Antibody Fv design against bacterial acyl carrier protein

Target, acyl carrier protein: MADFEKIKSIIVEQLGVDESEVNIDAHFINDLGADSLDTVELVMALEEEFGVEISDEIAEKIQTVGDVIKHIDSLKQ

Starting Fv, numbered sequentially along each chain: VH: EVQLQQSGTVLARPGTSVKMSCKASGYNFTRRLIHWVKQRPGQGLEWIGSIVPRFGITNYKQKFKGKAKLTAVTSASTAYMEVNSLTNEDSAVYYCTRGLALRGFDYWGQGTLVTVSA VL: DIQMTQTTSSLSASLGDRVTIGCRASQDISRLLNWYQQKPDGAVRLLIYYADELASGVPSRFSGSGSGTHFSLTISNLEQEDIGTYFCHQHKKSPYTFGSGTKLEIK

All structures and outcomes here were computed, not measured, with each effect judged at the predicted interface.

Round 1. Heavy-chain L33Y replaced a CDR-H1 leucine lying against target Leu37, Glu41 and Met44. Set against the starting design, the variant's predicted binding was far inferior. No reliable complex emerged, possibly because the site had too little room for a tyrosine ring.

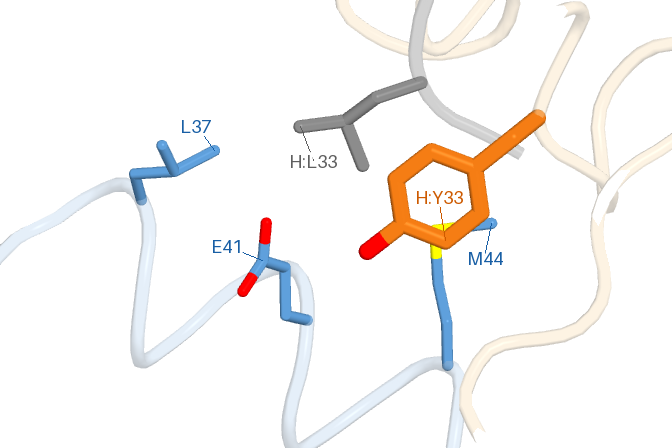
Heavy-chain L33Y with target Leu37, Glu41 and Met44, showing the old side chain in gray, the new one in orange and target residues in blue. Only one of the repeated predictions is pictured each time, with dashes for its possible hydrogen bonds; the text follows the consensus of the predictions, so the two can differ.

Round 2. Heavy-chain L33N/V52L/R54L was combined with light-chain L32W. Heavy-chain Val52 had touched target Val40, while heavy-chain Arg54 formed salt bridges to target Glu47 and Asp56 and hydrogen-bonded to the Ile54 backbone. Light-chain Leu32 had met target Gln14. Predicted affinity was greatly diminished versus the working design, still the starting one. The binding mode was unresolved, and although losing the arginine's charge was a plausible cause, no replacement could be singled out.

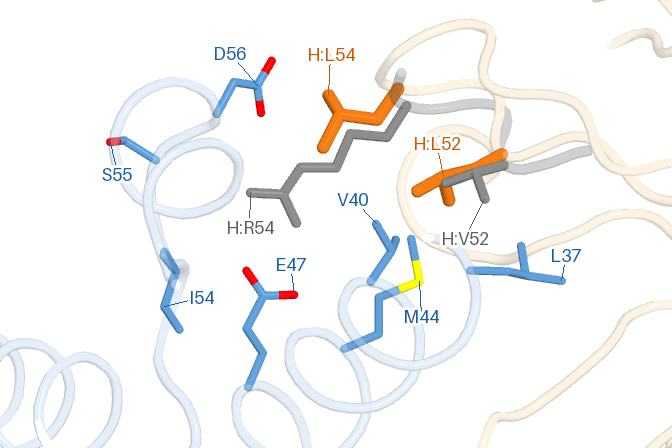
Heavy-chain R54L/V52L laid onto the earlier pose, with target Val40, Glu47, Ile54 and Asp56.

Round 3. Heavy-chain R32P/L33D/L100E replaced an arginine paired with target Glu48 and leucines that both touched target Met44. Benchmarked against the working design, the variant ranked far lower for predicted binding. No dependable pose was found. Removing a positive charge and adding carboxylates probably caused repulsion from this acidic surface, and proline may have strained the loop.

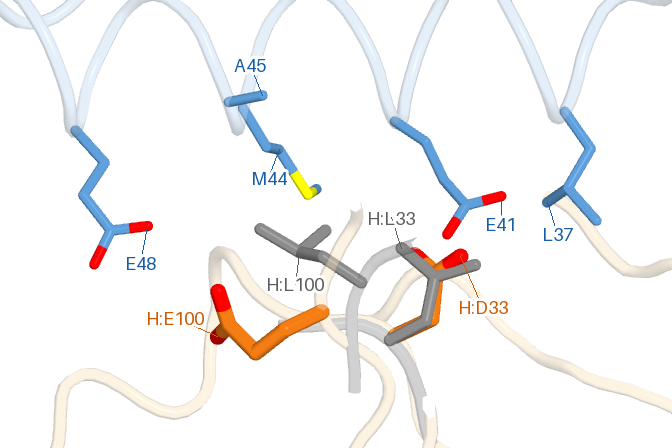
Heavy-chain L100E/L33D laid onto the earlier pose, with target Leu37, Glu41, Met44 and Glu48.

Round 4. Heavy-chain R31S/L100F/A101S/L102Y changed CDR-H1 and CDR-H3. Arg31 had paired with target Glu47, and Leu100 had touched target Met44. Ala101 had met target Gln14 and hydrogen-bonded through its backbone to target Glu41, while Leu102 lay against target Glu13 and Gln14. Predicted affinity rose above the working design's, and all four replacements were carried forward. Heavy-chain Ser31 lost the salt bridge, but Phe100 covered target Met44 and Ala45. Heavy-chain Ser101 and Tyr102 added hydrogen bonds to target Gln14 and Glu13, respectively. Together these gains apparently outweighed the loss.

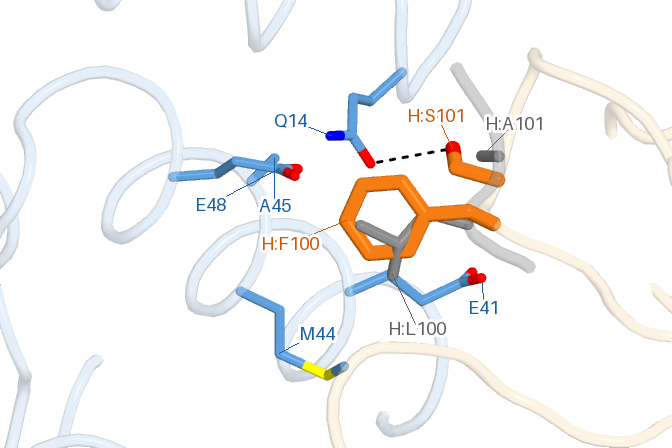
Heavy-chain L100F/A101S with target Gln14, Glu41, Met44 and Ala45.

Round 5. Heavy-chain L33A/S50Q/Y102W replaced the leucine over target Leu37, a serine grazing that same residue, and the tyrosine bonded to target Glu13. The combination was expected to lower affinity and was dropped. Heavy-chain Gln50 hydrogen-bonded to target Glu41, and heavy-chain Trp102 reached target Glu41 and Ala45. However, heavy-chain Ala33 made only faint contact and Ser101 lost its hydrogen bonds, which may have cost more than the new contacts returned.

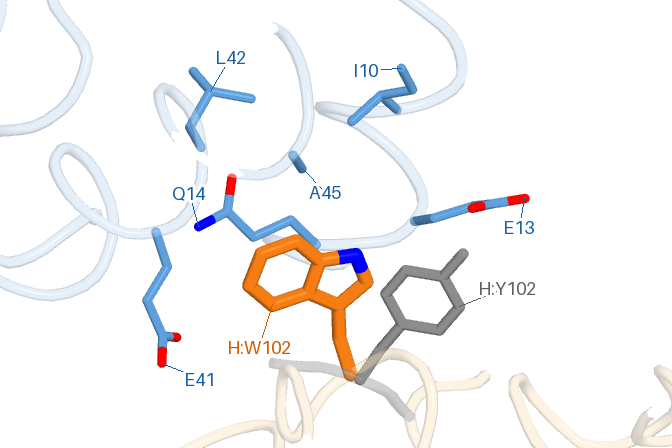
Heavy-chain Y102W with target Glu13, Gln14, Glu41 and Ala45.

Round 6. Heavy-chain S31K replaced a serine that only brushed target Met44. Its predicted binding was superior, and it became the working design. The lysine also just brushed Met44, so direct contacts did not explain the gain. Longer-range attraction to the acidic target may have contributed.

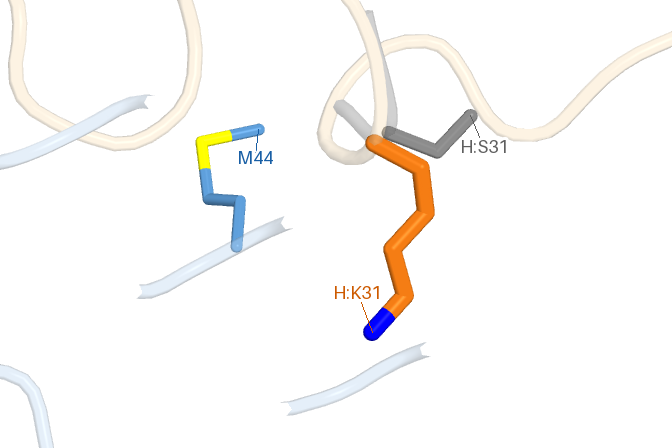
Heavy-chain S31K with target Met44.

Round 7. Heavy-chain R32Y/L33F/R103Y put aromatic rings in place of arginines paired with target Glu48 and the leucine against target Leu37 and Glu41. Computed affinity was sharply diminished versus the working design. Heavy-chain Phe33 added contact with target Val40 and Met44, but Tyr32 scarcely reached the target and Tyr103 made no lasting contact. Lost charge pairing, crowding by the phenylalanine, or both could have been responsible.

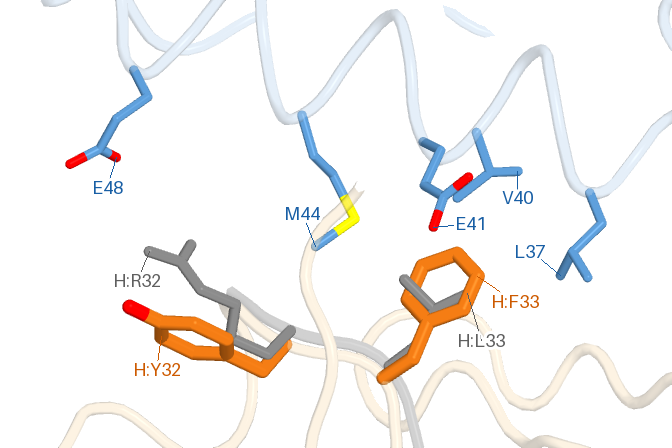
Heavy-chain L33F/R32Y with target Leu37, Val40, Glu41, Met44 and Glu48.

Round 8. Heavy-chain N59Y/F100Q was joined by light-chain L32G. Heavy-chain Asn59 had hydrogen-bonded to target Asp35 and touched Leu37, heavy-chain Phe100 had covered target Met44 and Ala45, and light-chain Leu32 had met target Gly16. The variant ranked far below the working design for predicted binding. Heavy-chain Tyr59 lay against target Ser36 and Leu37 without the hydrogen bond, while heavy-chain Gln100 and light-chain Gly32 offered little or no contact. New light-chain hydrogen bonds to target Glu41 apparently could not offset the lost nonpolar packing.

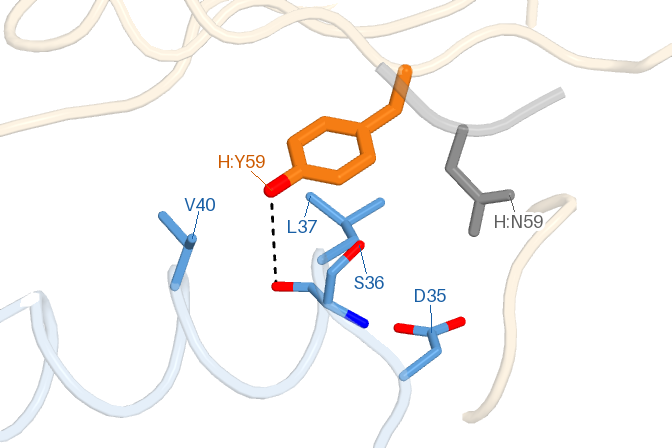
Heavy-chain N59Y with target Asp35, Ser36 and Leu37.

Round 9. Heavy-chain I57T/F100M and light-chain L32I altered an isoleucine skimming target Ser36, Leu37 and Val40, the ring over target Met44 and Ala45, and the leucine at target Gly16. Predicted affinity sank below the working design's. Heavy-chain Met100 kept the ring's partners, but Thr57 lost touch with the target and light-chain Ile32 made only glancing contacts. A generally looser fit was the likely reason.

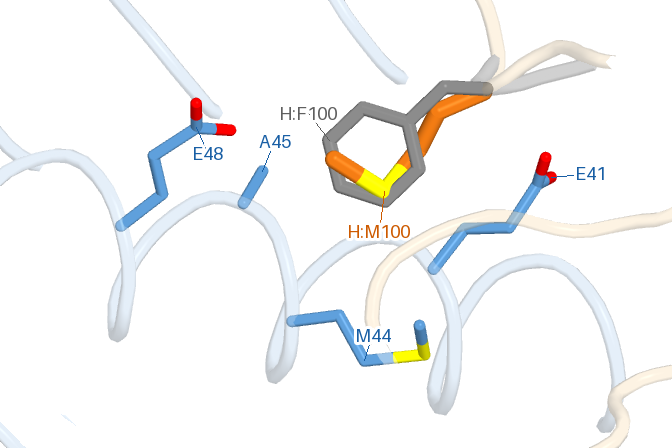
Heavy-chain F100M with target Glu41, Met44, Ala45 and Glu48.

Round 10. Heavy-chain R32N/L33M/I57V came with light-chain Y50H. The old heavy-chain residues had, respectively, paired with target Glu48, rested on Leu37 and Glu41, and skimmed Ser36, Leu37 and Val40. Light-chain Tyr50 had lain against target Glu13. The set was expected to lower affinity greatly. Heavy-chain Met33 and light-chain His50 kept their predecessors' partners, and heavy-chain Val57 met target Leu37. The salt bridges from heavy-chain positions 32 and 103 to target Glu48 vanished, a plausible cause that this combination could not isolate.

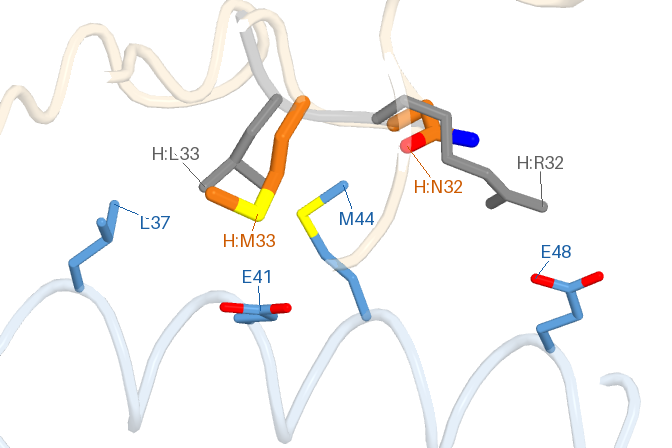
Heavy-chain L33M/R32N with target Leu37, Glu41, Met44 and Glu48.

Round 11. Heavy-chain L33H alone replaced the leucine against target Leu37 and Glu41. Set against the working design, its modelled binding was far inferior. Histidine touched target Glu41 and Met44 but no longer Leu37, suggesting that a flat, polar ring fitted this partly hydrophobic site poorly.

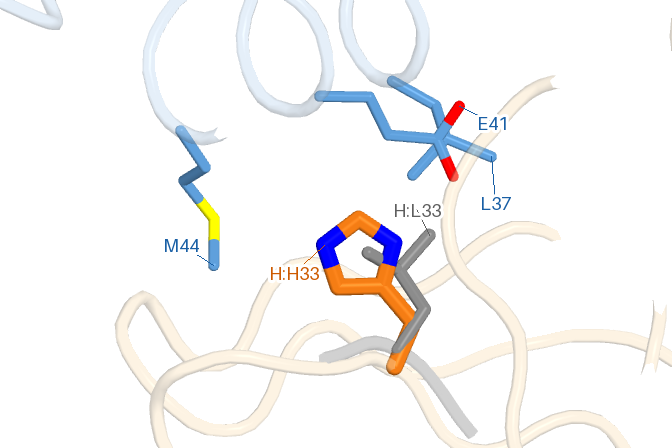
Heavy-chain L33H with target Leu37, Glu41 and Met44.

Round 12. Light-chain Y50T replaced the CDR-L2 tyrosine resting against target Glu13. Predicted affinity was much diminished. Threonine made no persistent contact, probably because it was too short to reach the glutamate that the ring had covered.

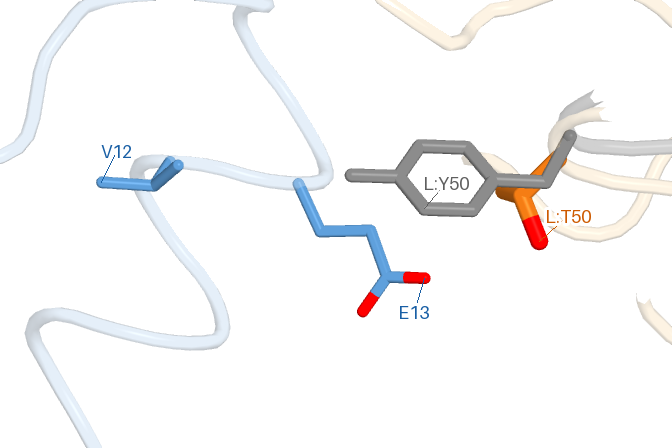
Light-chain Y50T with target Val12 and Glu13.

Round 13. Heavy-chain R54A replaced the CDR-H2 arginine that engaged target Glu47, Asp56 and the Ile54 backbone. Benchmarked against the working design, the variant ranked far lower for computed binding. Alanine kept none of these interactions. The site evidently called for a long, positively charged hydrogen-bond donor, consistent with round 2.

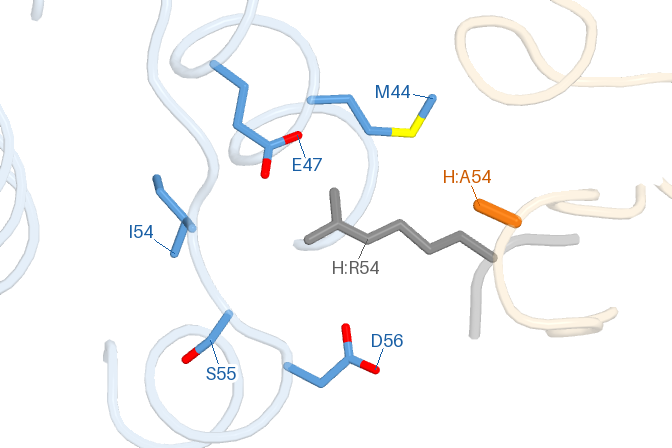
Heavy-chain R54A with target Glu47, Ile54 and Asp56.

Round 14. Heavy-chain L33R put a positive charge where leucine had met target Leu37 and Glu41. Predicted affinity fell far below the working design's. The complex could not be modelled reliably. Despite the nearby target glutamate, compact nonpolar shape seemed to matter more here than complementary charge.

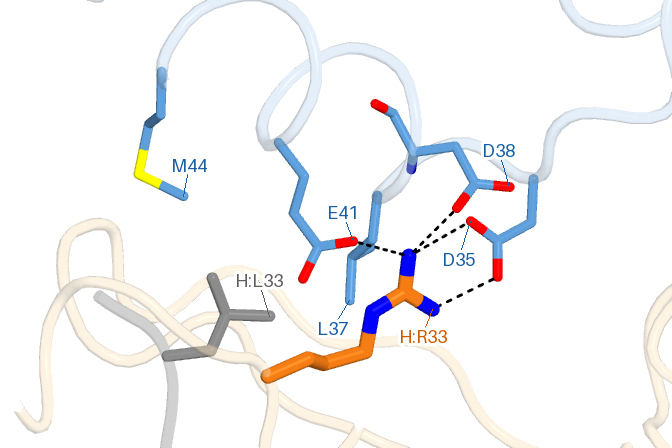
Heavy-chain L33R with target Asp35, Leu37, Asp38, Glu41 and Met44.

Round 15. Heavy-chain V52A/Y102M/R103T replaced a valine against target Leu37 and Val40, a tyrosine against target Glu13 and Gln14, and an arginine paired with target Glu48. The combination was expected to raise affinity and became the working design. All three new residues made little or no contact, but heavy-chain Ile57 now settled against target Ser36, Leu37 and Val40. The smaller residue at heavy-chain position 52 may have allowed that closer approach, although it was never tested alone.

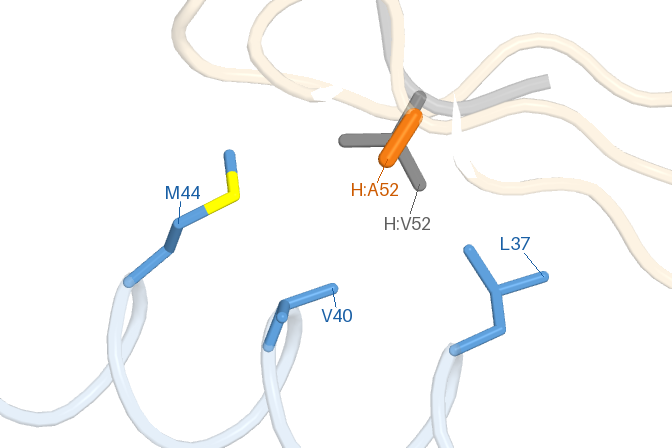
Heavy-chain V52A with target Leu37, Val40 and Met44.

Round 16. Heavy-chain F100L restored the original leucine in place of the ring covering target Met44, Ala45 and Glu48. Its predicted binding was inferior to the working design's. Leucine met target Glu41 instead, and heavy-chain Ile57 lost contact with target Ser36 and Val40. This single replacement suggested that the broader ring covered the target helix better.

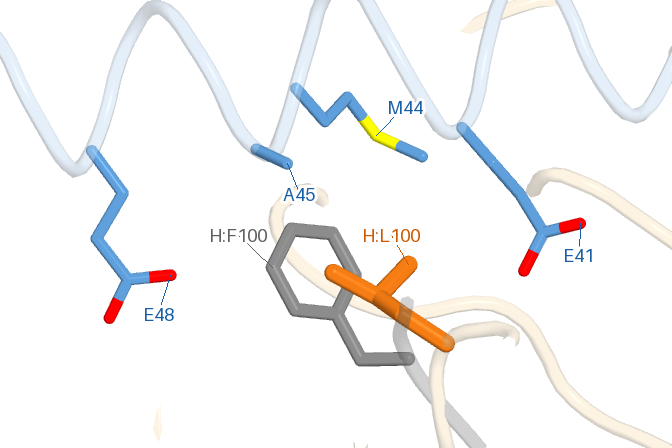
Heavy-chain F100L with target Glu41, Met44, Ala45 and Glu48.

Round 17. Heavy-chain F55W replaced a phenylalanine seated among target Val40, Met44, Asp56, Ala59 and Glu60. Computed affinity was diminished versus the working design. Tryptophan gained a hydrogen bond to target Asp56 but lost Ala59 and Glu60, while heavy-chain Ile57 withdrew from target Ser36 and Val40. The larger ring probably disturbed a close fit.

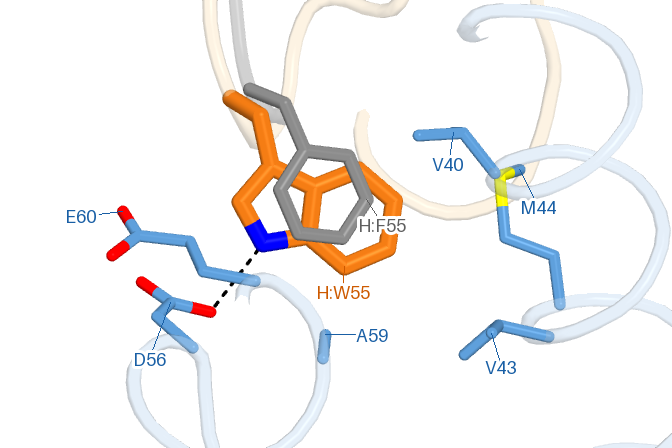
Heavy-chain F55W with target Val40, Met44, Asp56, Ala59 and Glu60.

Round 18. Heavy-chain I51L replaced an isoleucine that only grazed target Leu37. The variant ranked about equally with the working design for predicted binding and was not adopted. Leucine stayed just as peripheral, which probably explained the tolerance, although heavy-chain Ile57 lost contact with target Ser36.

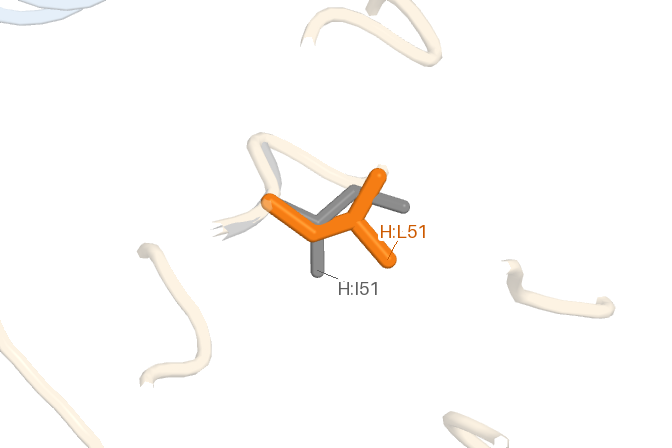
Heavy-chain I51L, with no target residue close enough to be drawn.

The best design came from round 15 and carried heavy-chain R31K/V52A/L100F/A101S/L102M/R103T with an unchanged light chain. Its predicted binding was far better than the starting design's. In its confidently modelled interface, heavy-chain Lys31 formed a salt bridge with target Glu53, a contact not seen in round 6.

Final Fv: VH: EVQLQQSGTVLARPGTSVKMSCKASGYNFTKRLIHWVKQRPGQGLEWIGSIAPRFGITNYKQKFKGKAKLTAVTSASTAYMEVNSLTNEDSAVYYCTRGFSMTGFDYWGQGTLVTVSA VL: DIQMTQTTSSLSASLGDRVTIGCRASQDISRLLNWYQQKPDGAVRLLIYYADELASGVPSRFSGSGSGTHFSLTISNLEQEDIGTYFCHQHKKSPYTFGSGTKLEIK

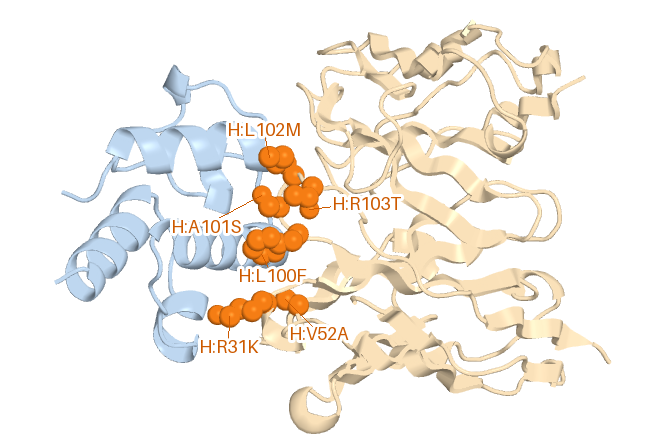
The whole final complex, with the target in pale blue, the binder in pale orange and side chains that differ from the start as orange spheres.

For this target, the predictions favored close nonpolar packing over Leu37, Val40 and Met44, bordered by positive charges. On the heavy chain, that meant leucine at 33 and phenylalanine at 55 and 100, supported by Ile57. Heavy-chain Arg54, engaging target Glu47 and Asp56, was especially important, and lysine outperformed serine at heavy-chain position 31. Light-chain position 50 favored tyrosine against target Glu13. With less direct evidence, the predictions also favored heavy-chain Arg32 at target Glu48, and the small hydrogen-bonding heavy-chain residues Asn59 and Ser101 at target Asp35 and Gln14. Heavy-chain positions 52, 102 and 103 accepted smaller side chains when changed together.

The predictions argued most consistently against replacing heavy-chain Leu33, since every variant that did so fared worse, including those with only tyrosine, histidine or arginine introduced. They also disfavored stripping the charge from heavy-chain position 54, enlarging the ring at 55, shrinking the ring at 100 or at light-chain 50, and probably adding acidic residues opposite this already acidic surface.